Biochemist: How does a small protein grip a helix where exposed leucine and phenylalanine sit among charged side chains? That is the problem posed by the cytochrome c oxidase copper chaperone of Saccharomyces cerevisiae.

The target is: TETDKKQEQENHAECEDKPKPCCVCKPEKEERDTCILFNGQDSEKCKEFIEKYKECMKGYGFEVPSAN

The starting minibinder is: PSLKDLVNSSAFEDYLREQFRRASSLLEVLRNVKAFVRRNAKLMGISESDIDEALAIMDDVFRLARKKLGDKRDEKTFRRILTLIRINVEDQF

Backbone model:
Amino acid sequence: TETDKKQEQENHAECEDKPKPCCVCKPEKEERDTCILFNGQDSEKCKEFIEKYKECMKGYGFEVPSAN
Amino acid sequence: PSLKDLVNSSAFEDYLREQFRRASSLLEVLRNVKAFVRRNAKLMGISESDIDEALAIMDDVFRLARKKLGDKRDEKTFRRILTLIRINVEDQF
Repeated sequence: TETDKKQEQENHAECEDKPKPCCVCKPEKEERDTCILFNGQDSEKCKEFIEKYKECMKGYGFEVPSAN
Repeated sequence: PSLKDLVNSSAFEDYLREQFRRASSLLEVLRNVKAFVRRNAKLMGISESDIDEALAIMDDVFRLARKKLGDKRDEKTFRRILTLIRINVEDQF
């Protein structure tokens, strides 16, 4: 439970209190998406960024699709 | 049916590809595809909150693409934007 005090507030999907996937790990997501944009999803160059985002999301309790 | 189903469908892919070929800018592509998604998601009974989240995903993907690649609308960029939309929807929903 966490209580997590991460300012969780059950707001709408404006991504303000990080209760939804779009609201957390934004820098990691941007790095992943930037790599995919330049190199494609299956590039070895992007594997690290995909895993980093996945690990960050796991820390917030979100499960994202597999890395590869 | 879900937003995942919509963005993974051949109908969505075909519509996005057509907009890449027809539009004069990525902003025009974005506007048209957002309208397509909103109309179809409403017909599918998807909540307004979920629709707004999906449209925000598309805004962010296109913003990133425009920032990093400019106004490219070639086949490679189409495929990358399609992939990013699908991945981000899977992450969210």

Structural biologist: Binder helices 4 and 5 face that surface. All structures and binding outcomes here are computed, not measured.

Biochemist: Binder R80 hydrogen-bonds to the backbone of target L37 and F38, and I87 rests on target Q41. Is R80->D + I87->N neutral for binding?

Structural biologist: No, it's probably detrimental, by prediction. N87 hydrogen-bonds to target Q41 and N68, but D80 merely touches target L37. Losing arginine's backbone bonds may outweigh the gains.

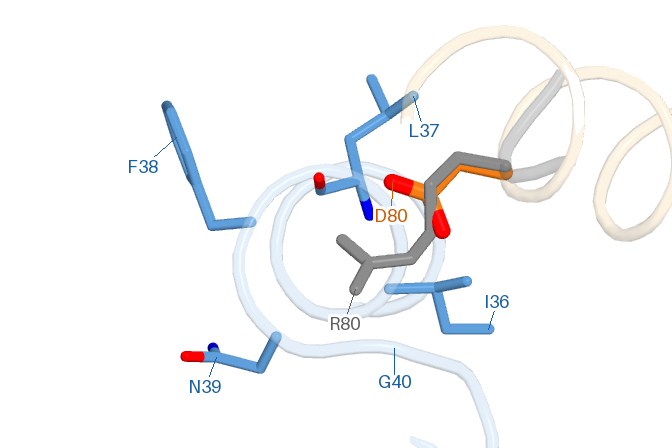
R80->D beside target L37 and F38, with the old side chain gray, the new one orange and target residues blue. Each close-up shows one of several predicted models, with close polar atoms joined by dashes; a bond that most other predictions lack is treated as absent in the text.

Biochemist: Binder S49 grazes target K20, and L64 lies against target E30 and D33. Claim: S49->Q + L64->Y binds better than the parent sequence. Agree?

Structural biologist: Disagree; it's predicted to bind far worse. Q49 changes little, while Y64 hydrogen-bonds to target T34 and neighboring contacts disappear. The ring may be too bulky here.

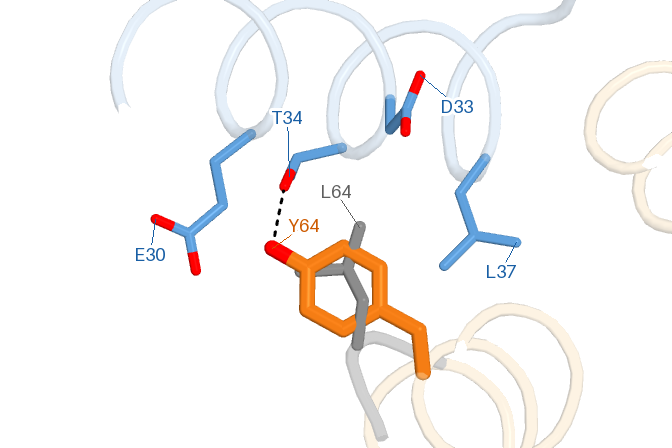
L64->Y near target E30, D33 and T34.

Biochemist: Binder K67 and E90 only brush target E30 and P65, respectively. Is K67->R + E90->A deleterious?

Structural biologist: No, it's predicted to be advantageous, and this mutant becomes the parent sequence. R67 forms a salt bridge with target E30, and A90 settles against target P65. Arginine's reach and alanine's nonpolar surface could both help.

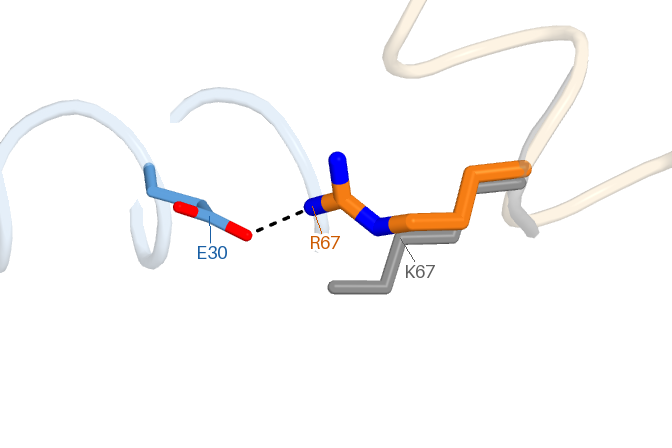
K67->R beside target E30.

Biochemist: Binder K68 lies across target T34, L37 and F38, near R80's backbone bonds. Is K68->Y + R80->V a weaker or stronger partner?

Structural biologist: Far weaker, the model suggests. Y68 still meets target L37 and F38, but valine's side chain cannot hydrogen-bond, and binder R67 loses its salt bridge. Both polar losses plausibly contribute.

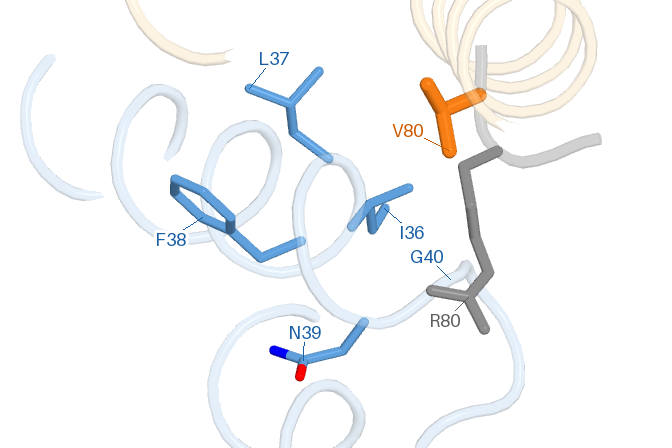
R80->V beside target L37, F38 and N39.

Biochemist: Binder R63 has no lasting contact; D91 pairs with target R32 and touches target V64. Is R63->S + D91->E neutral?

Structural biologist: Yes, neutral in the prediction, so it isn't kept. S63 stays uninvolved and E91 retains both partners, suggesting that either acid fits.

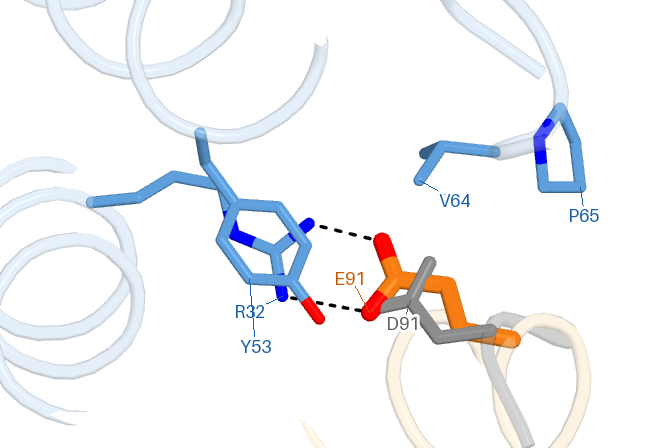
D91->E near target R32 and V64.

Biochemist: Binder E53 pairs with target K20, L69 and R80 hold target L37 and F38, and D91 pairs with target R32. Claim: E53->W + L69->M + R80->W + D91->V binds better. Agree?

Structural biologist: Disagree; predicted binding is far worse. No reliable arrangement emerges, so contacts can't explain it, though removing three charged interface residues is a plausible cause.

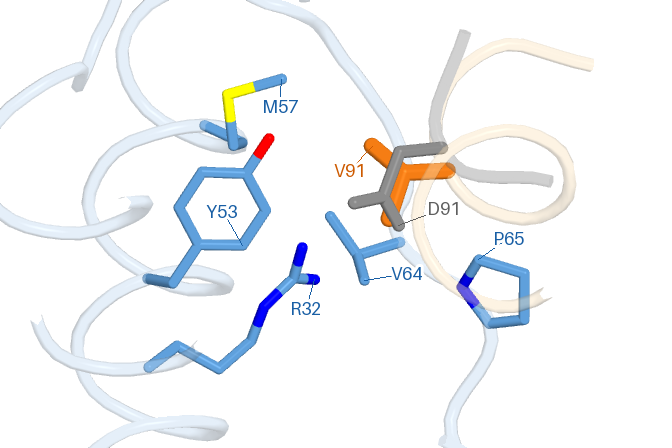
D91->V with target R32, Y53 and V64.

Biochemist: Binder R67 pairs with target E30, and L69 covers target L37 and F38. Is R67->H + L69->W deleterious?

Structural biologist: Yes, severely so in the model. H67 loses the salt bridge, and W69 keeps only target L37. Histidine is shorter and mostly uncharged, and tryptophan may fit this patch poorly.

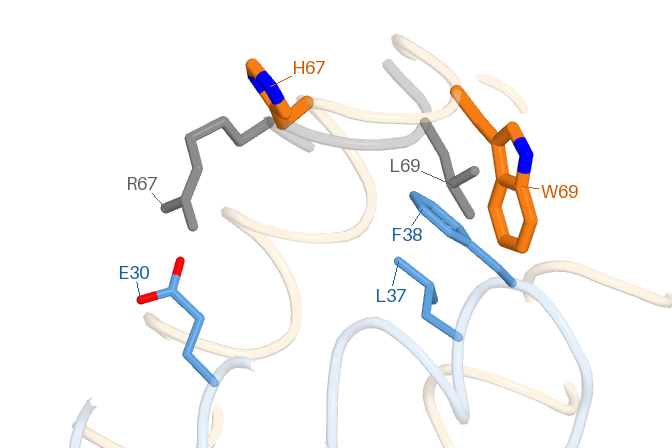
R67->H + L69->W near target E30, L37 and F38.

Biochemist: Binder L64 touches target D33, and D91 meets target R32 and V64. Is L64->N + D91->Y weaker or stronger?

Structural biologist: Stronger, as predicted binding goes, and both edits enter the parent sequence. N64 hydrogen-bonds to target T34, while Y91 trades the salt bridge for target Y53, M57 and V64. Covering that hydrophobic patch may repay the lost charge pair, but neither edit is isolated.

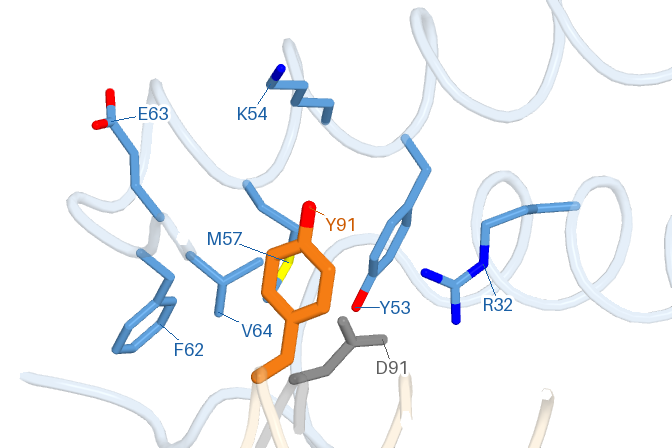
D91->Y among target R32, Y53, M57 and V64.

Biochemist: Binder A65 sits against target L37; Q92 touches target P21 and C22, bonding to the latter's backbone. Is A65->E + Q92->D neutral?

Structural biologist: No, it's predicted to be highly detrimental. The binder can't be placed reliably, so any reason is conjecture: a charge beside leucine may be costly, and aspartate lacks glutamine's hydrogen-bond donor.

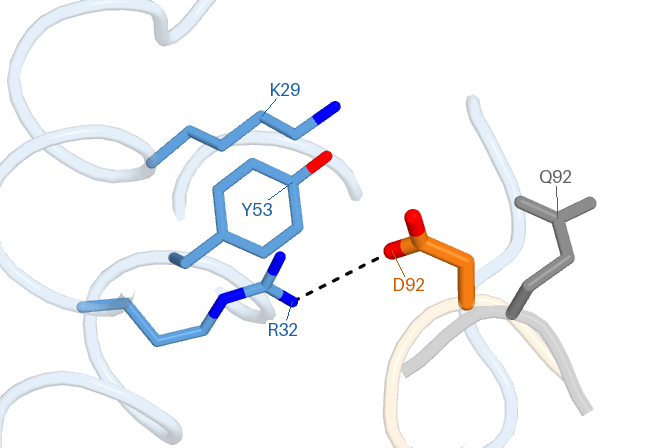
Q92->D near target K29, R32 and Y53, with the old binder laid onto the new pose.

Biochemist: Binder I87 now touches target R32, and Y91 covers the hydrophobic patch. Claim: I87->L + Y91->D binds better. Agree?

Structural biologist: Disagree; it's computed to be about equal, and isn't kept. L87 adds target P65, and D91 regains the salt bridge with target R32. These may offset the lost ring.

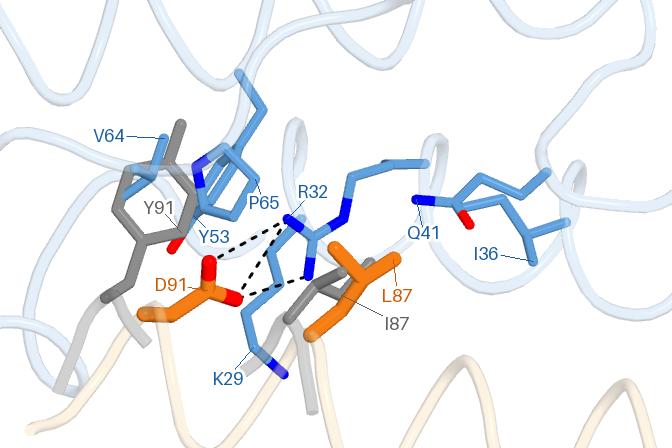
I87->L + Y91->D near target R32, V64 and P65.

Biochemist: Binder N64 bonds to target T34, A90 now lacks a steady partner, Y91 covers its patch, and Q92 holds target P21 and C22. Is N64->I + A90->S + Y91->D + Q92->H deleterious?

Structural biologist: Yes, the predicted loss is large. S90 bonds to target N68's backbone and D91 pairs with target R32, but I64 only skims the surface and H92 disengages. Since Y91->D is tolerated in the previous mutant, suspicion falls more on positions 64 and 92.

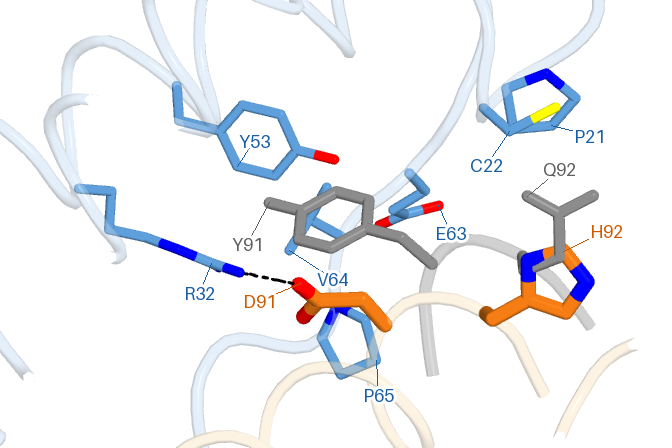
Y91->D + Q92->H near target P21, C22 and R32.

Biochemist: Starting from those same contacts of binder Y91 and Q92, is Y91->V + Q92->L weaker or stronger?

Structural biologist: Weaker, it appears from the model. V91 reaches only target V64, and L92 touches target P21 and C22 without the backbone bond. Valine offers neither a broad ring nor a charge, which may add to that loss.

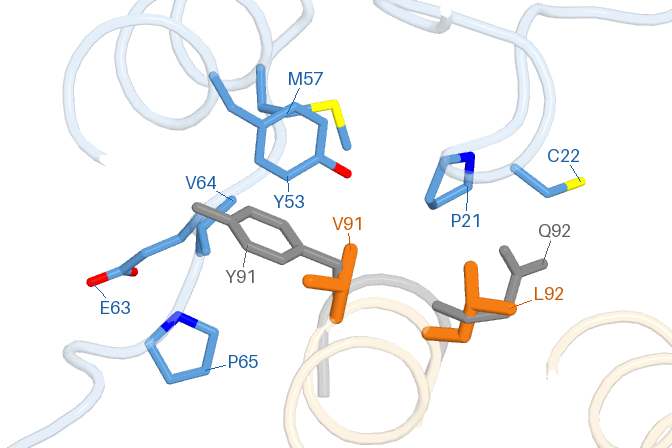
Y91->V + Q92->L near target P21, C22 and V64.

Biochemist: Binder L27, in helix 3, makes no stable contact, and T83 touches target Q41. Is L27->K + T83->F neutral?

Structural biologist: Yes, it's predicted to be neutral, and the parent sequence stands. K27 stays uninvolved, while F83 spreads over target I36, Q41 and N68. Losses elsewhere, including binder N88's bond to target K29, may cancel the extra packing.

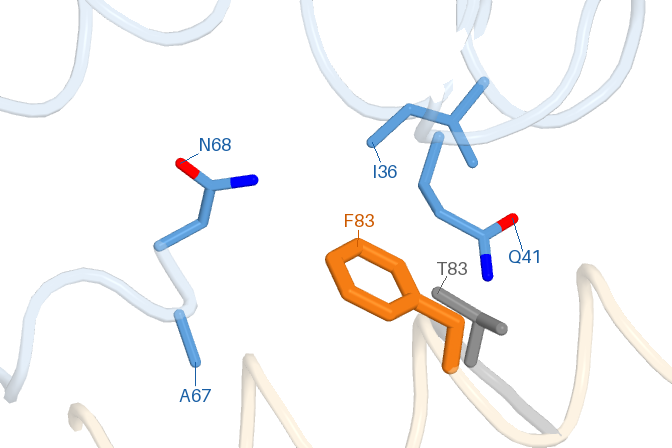
T83->F among target I36, Q41 and N68.

Biochemist: Binder N64 bonds to target T34, I87 touches target R32, Y91 covers its patch, and terminal F93 has no steady partner. Claim: N64->L + I87->L + Y91->D + F93->Q binds better. Agree?

Structural biologist: Agree, though the predicted gain is slight; this becomes the parent sequence. L64 returns to target E30 and D33, L87 meets target R32 and P65, and D91 restores its salt bridge. Q93 remains free. The contacts don't reveal which edit tips the balance.

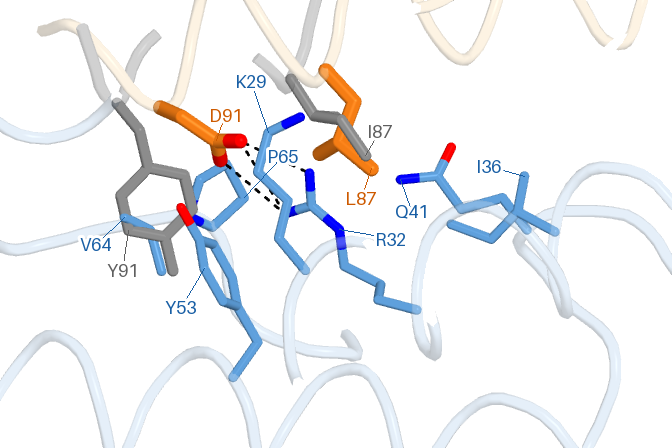
I87->L + Y91->D beside target R32, V64 and P65.

Biochemist: Binder Y15, in helix 2, has no regular target contact, while R80 bonds to the backbone of target L37 and F38. Is Y15->F + R80->N deleterious?

Structural biologist: No, it's modelled as neutral, and isn't carried forward. F15 stays uninvolved, and N80 bonds to the backbone of target I36 and L37, while binder K76 picks up that of target F38. Unlike aspartate or valine, asparagine has a side-chain donor, so hydrogen bonding may matter more here than positive charge.

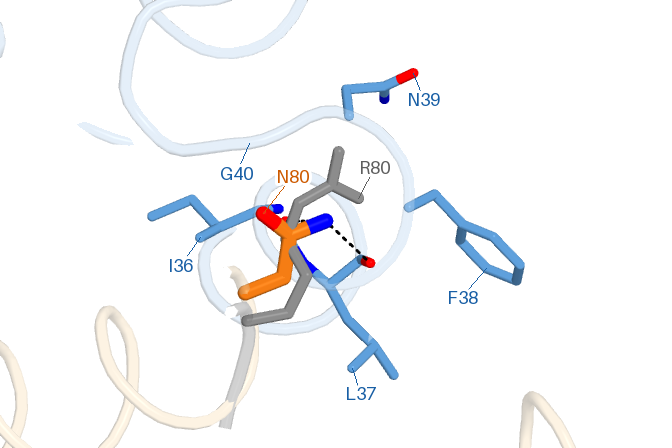
R80->N beside target I36, L37 and F38.

Biochemist: Binder L64 lies on target E30 and D33, and L69 on target L37 and F38. Is L64->Y + L69->I weaker or stronger?

Structural biologist: Weaker, the prediction indicates. I69 keeps both partners, but Y64 shifts to target T34 and L37, and binder R67 loses its salt bridge. Both mutants carrying Y64 fare worse, hinting that the ring disturbs helix 4's fit, though each has a second edit.

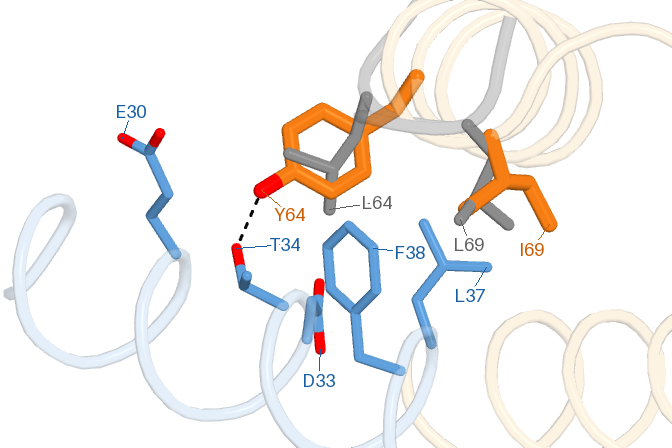
L64->Y + L69->I along target E30, T34, L37 and F38.

Biochemist: Binder A65 touches target L37, and D91 meets target R32 and V64. Is A65->E + D91->W neutral?

Structural biologist: No, it's computed to be detrimental. W91 gives up the salt bridge for broad packing that includes target Y53, M57 and F62, while E65 stays against target L37. Tyrosine is tolerated at 91 and both E65 mutants suffer, so an acid beside leucine seems the likelier culprit.

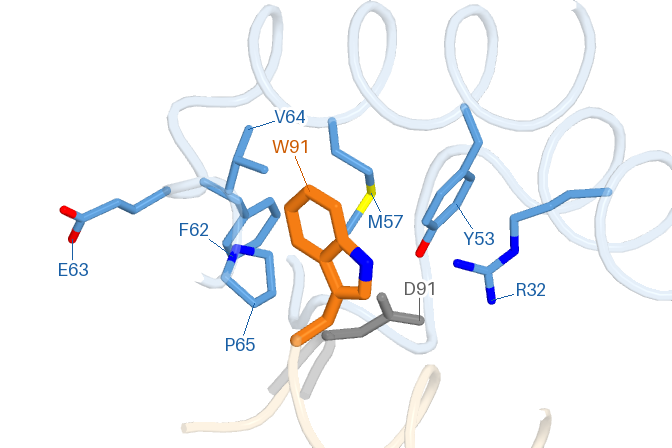
D91->W among target R32, Y53, M57 and F62.

Biochemist: Binder R80 holds the target backbone, N88 bonds to target K29 and D33, D91 pairs with target R32, and Q92 now just grazes target P21 and C22. Claim: R80->Y + N88->W + D91->V + Q92->R binds better. Agree?

Structural biologist: Disagree; it's expected to bind far worse. There is no trustworthy pose to inspect, but replacing so many polar partners together probably dismantles helix 5's attachment.

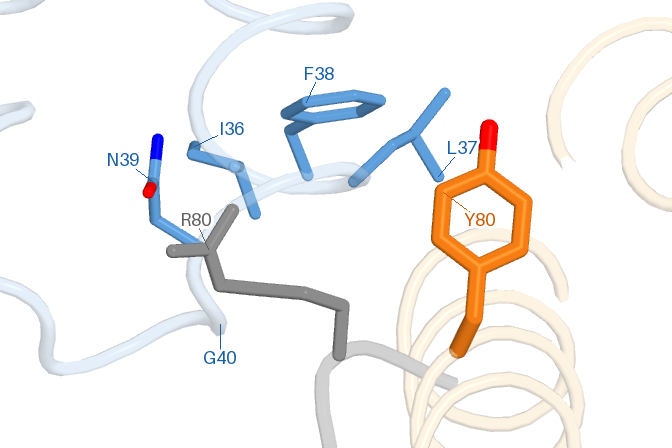
R80->Y with target L37, F38 and N39.

Biochemist: Which sequence ranks highest overall?

Structural biologist: The one differing from the start by K67->R + I87->L + E90->A + F93->Q. It's predicted to bind far better than the start, with a confidently modelled interface.

Its sequence is: PSLKDLVNSSAFEDYLREQFRRASSLLEVLRNVKAFVRRNAKLMGISESDIDEALAIMDDVFRLARRKLGDKRDEKTFRRILTLIRLNVADQQ

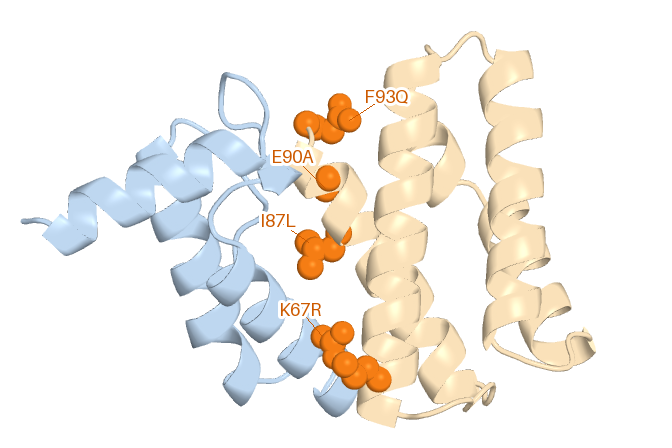
The final complex, with the target pale blue, the binder pale orange and side chains that differ from the start as orange spheres.

Biochemist: So what does this target want from a binder?

Structural biologist: On helix 4, the predictions favor modest nonpolar side chains: L64 against target E30 and D33, and A65 and L69 around target L37. Binder K68 and L69 cover target F38, and R67 pairs with target E30.

On helix 5, they favor arginine or asparagine at 80 to bond with the target backbone, L84 against target I36 and L37, and N88 bonding to target K29 and D33. Binder L87 and A90 meet target P65. Position 91 takes either an acid for target R32 or tyrosine for the adjacent hydrophobic patch, and 92 is best left as glutamine.

Because the edits come in groups, individual blame is uncertain, but the predictions disfavor large rings at binder 64 and 69, an acid at 65, valine at 91, and anything at 80 that gives up the backbone hydrogen bonds.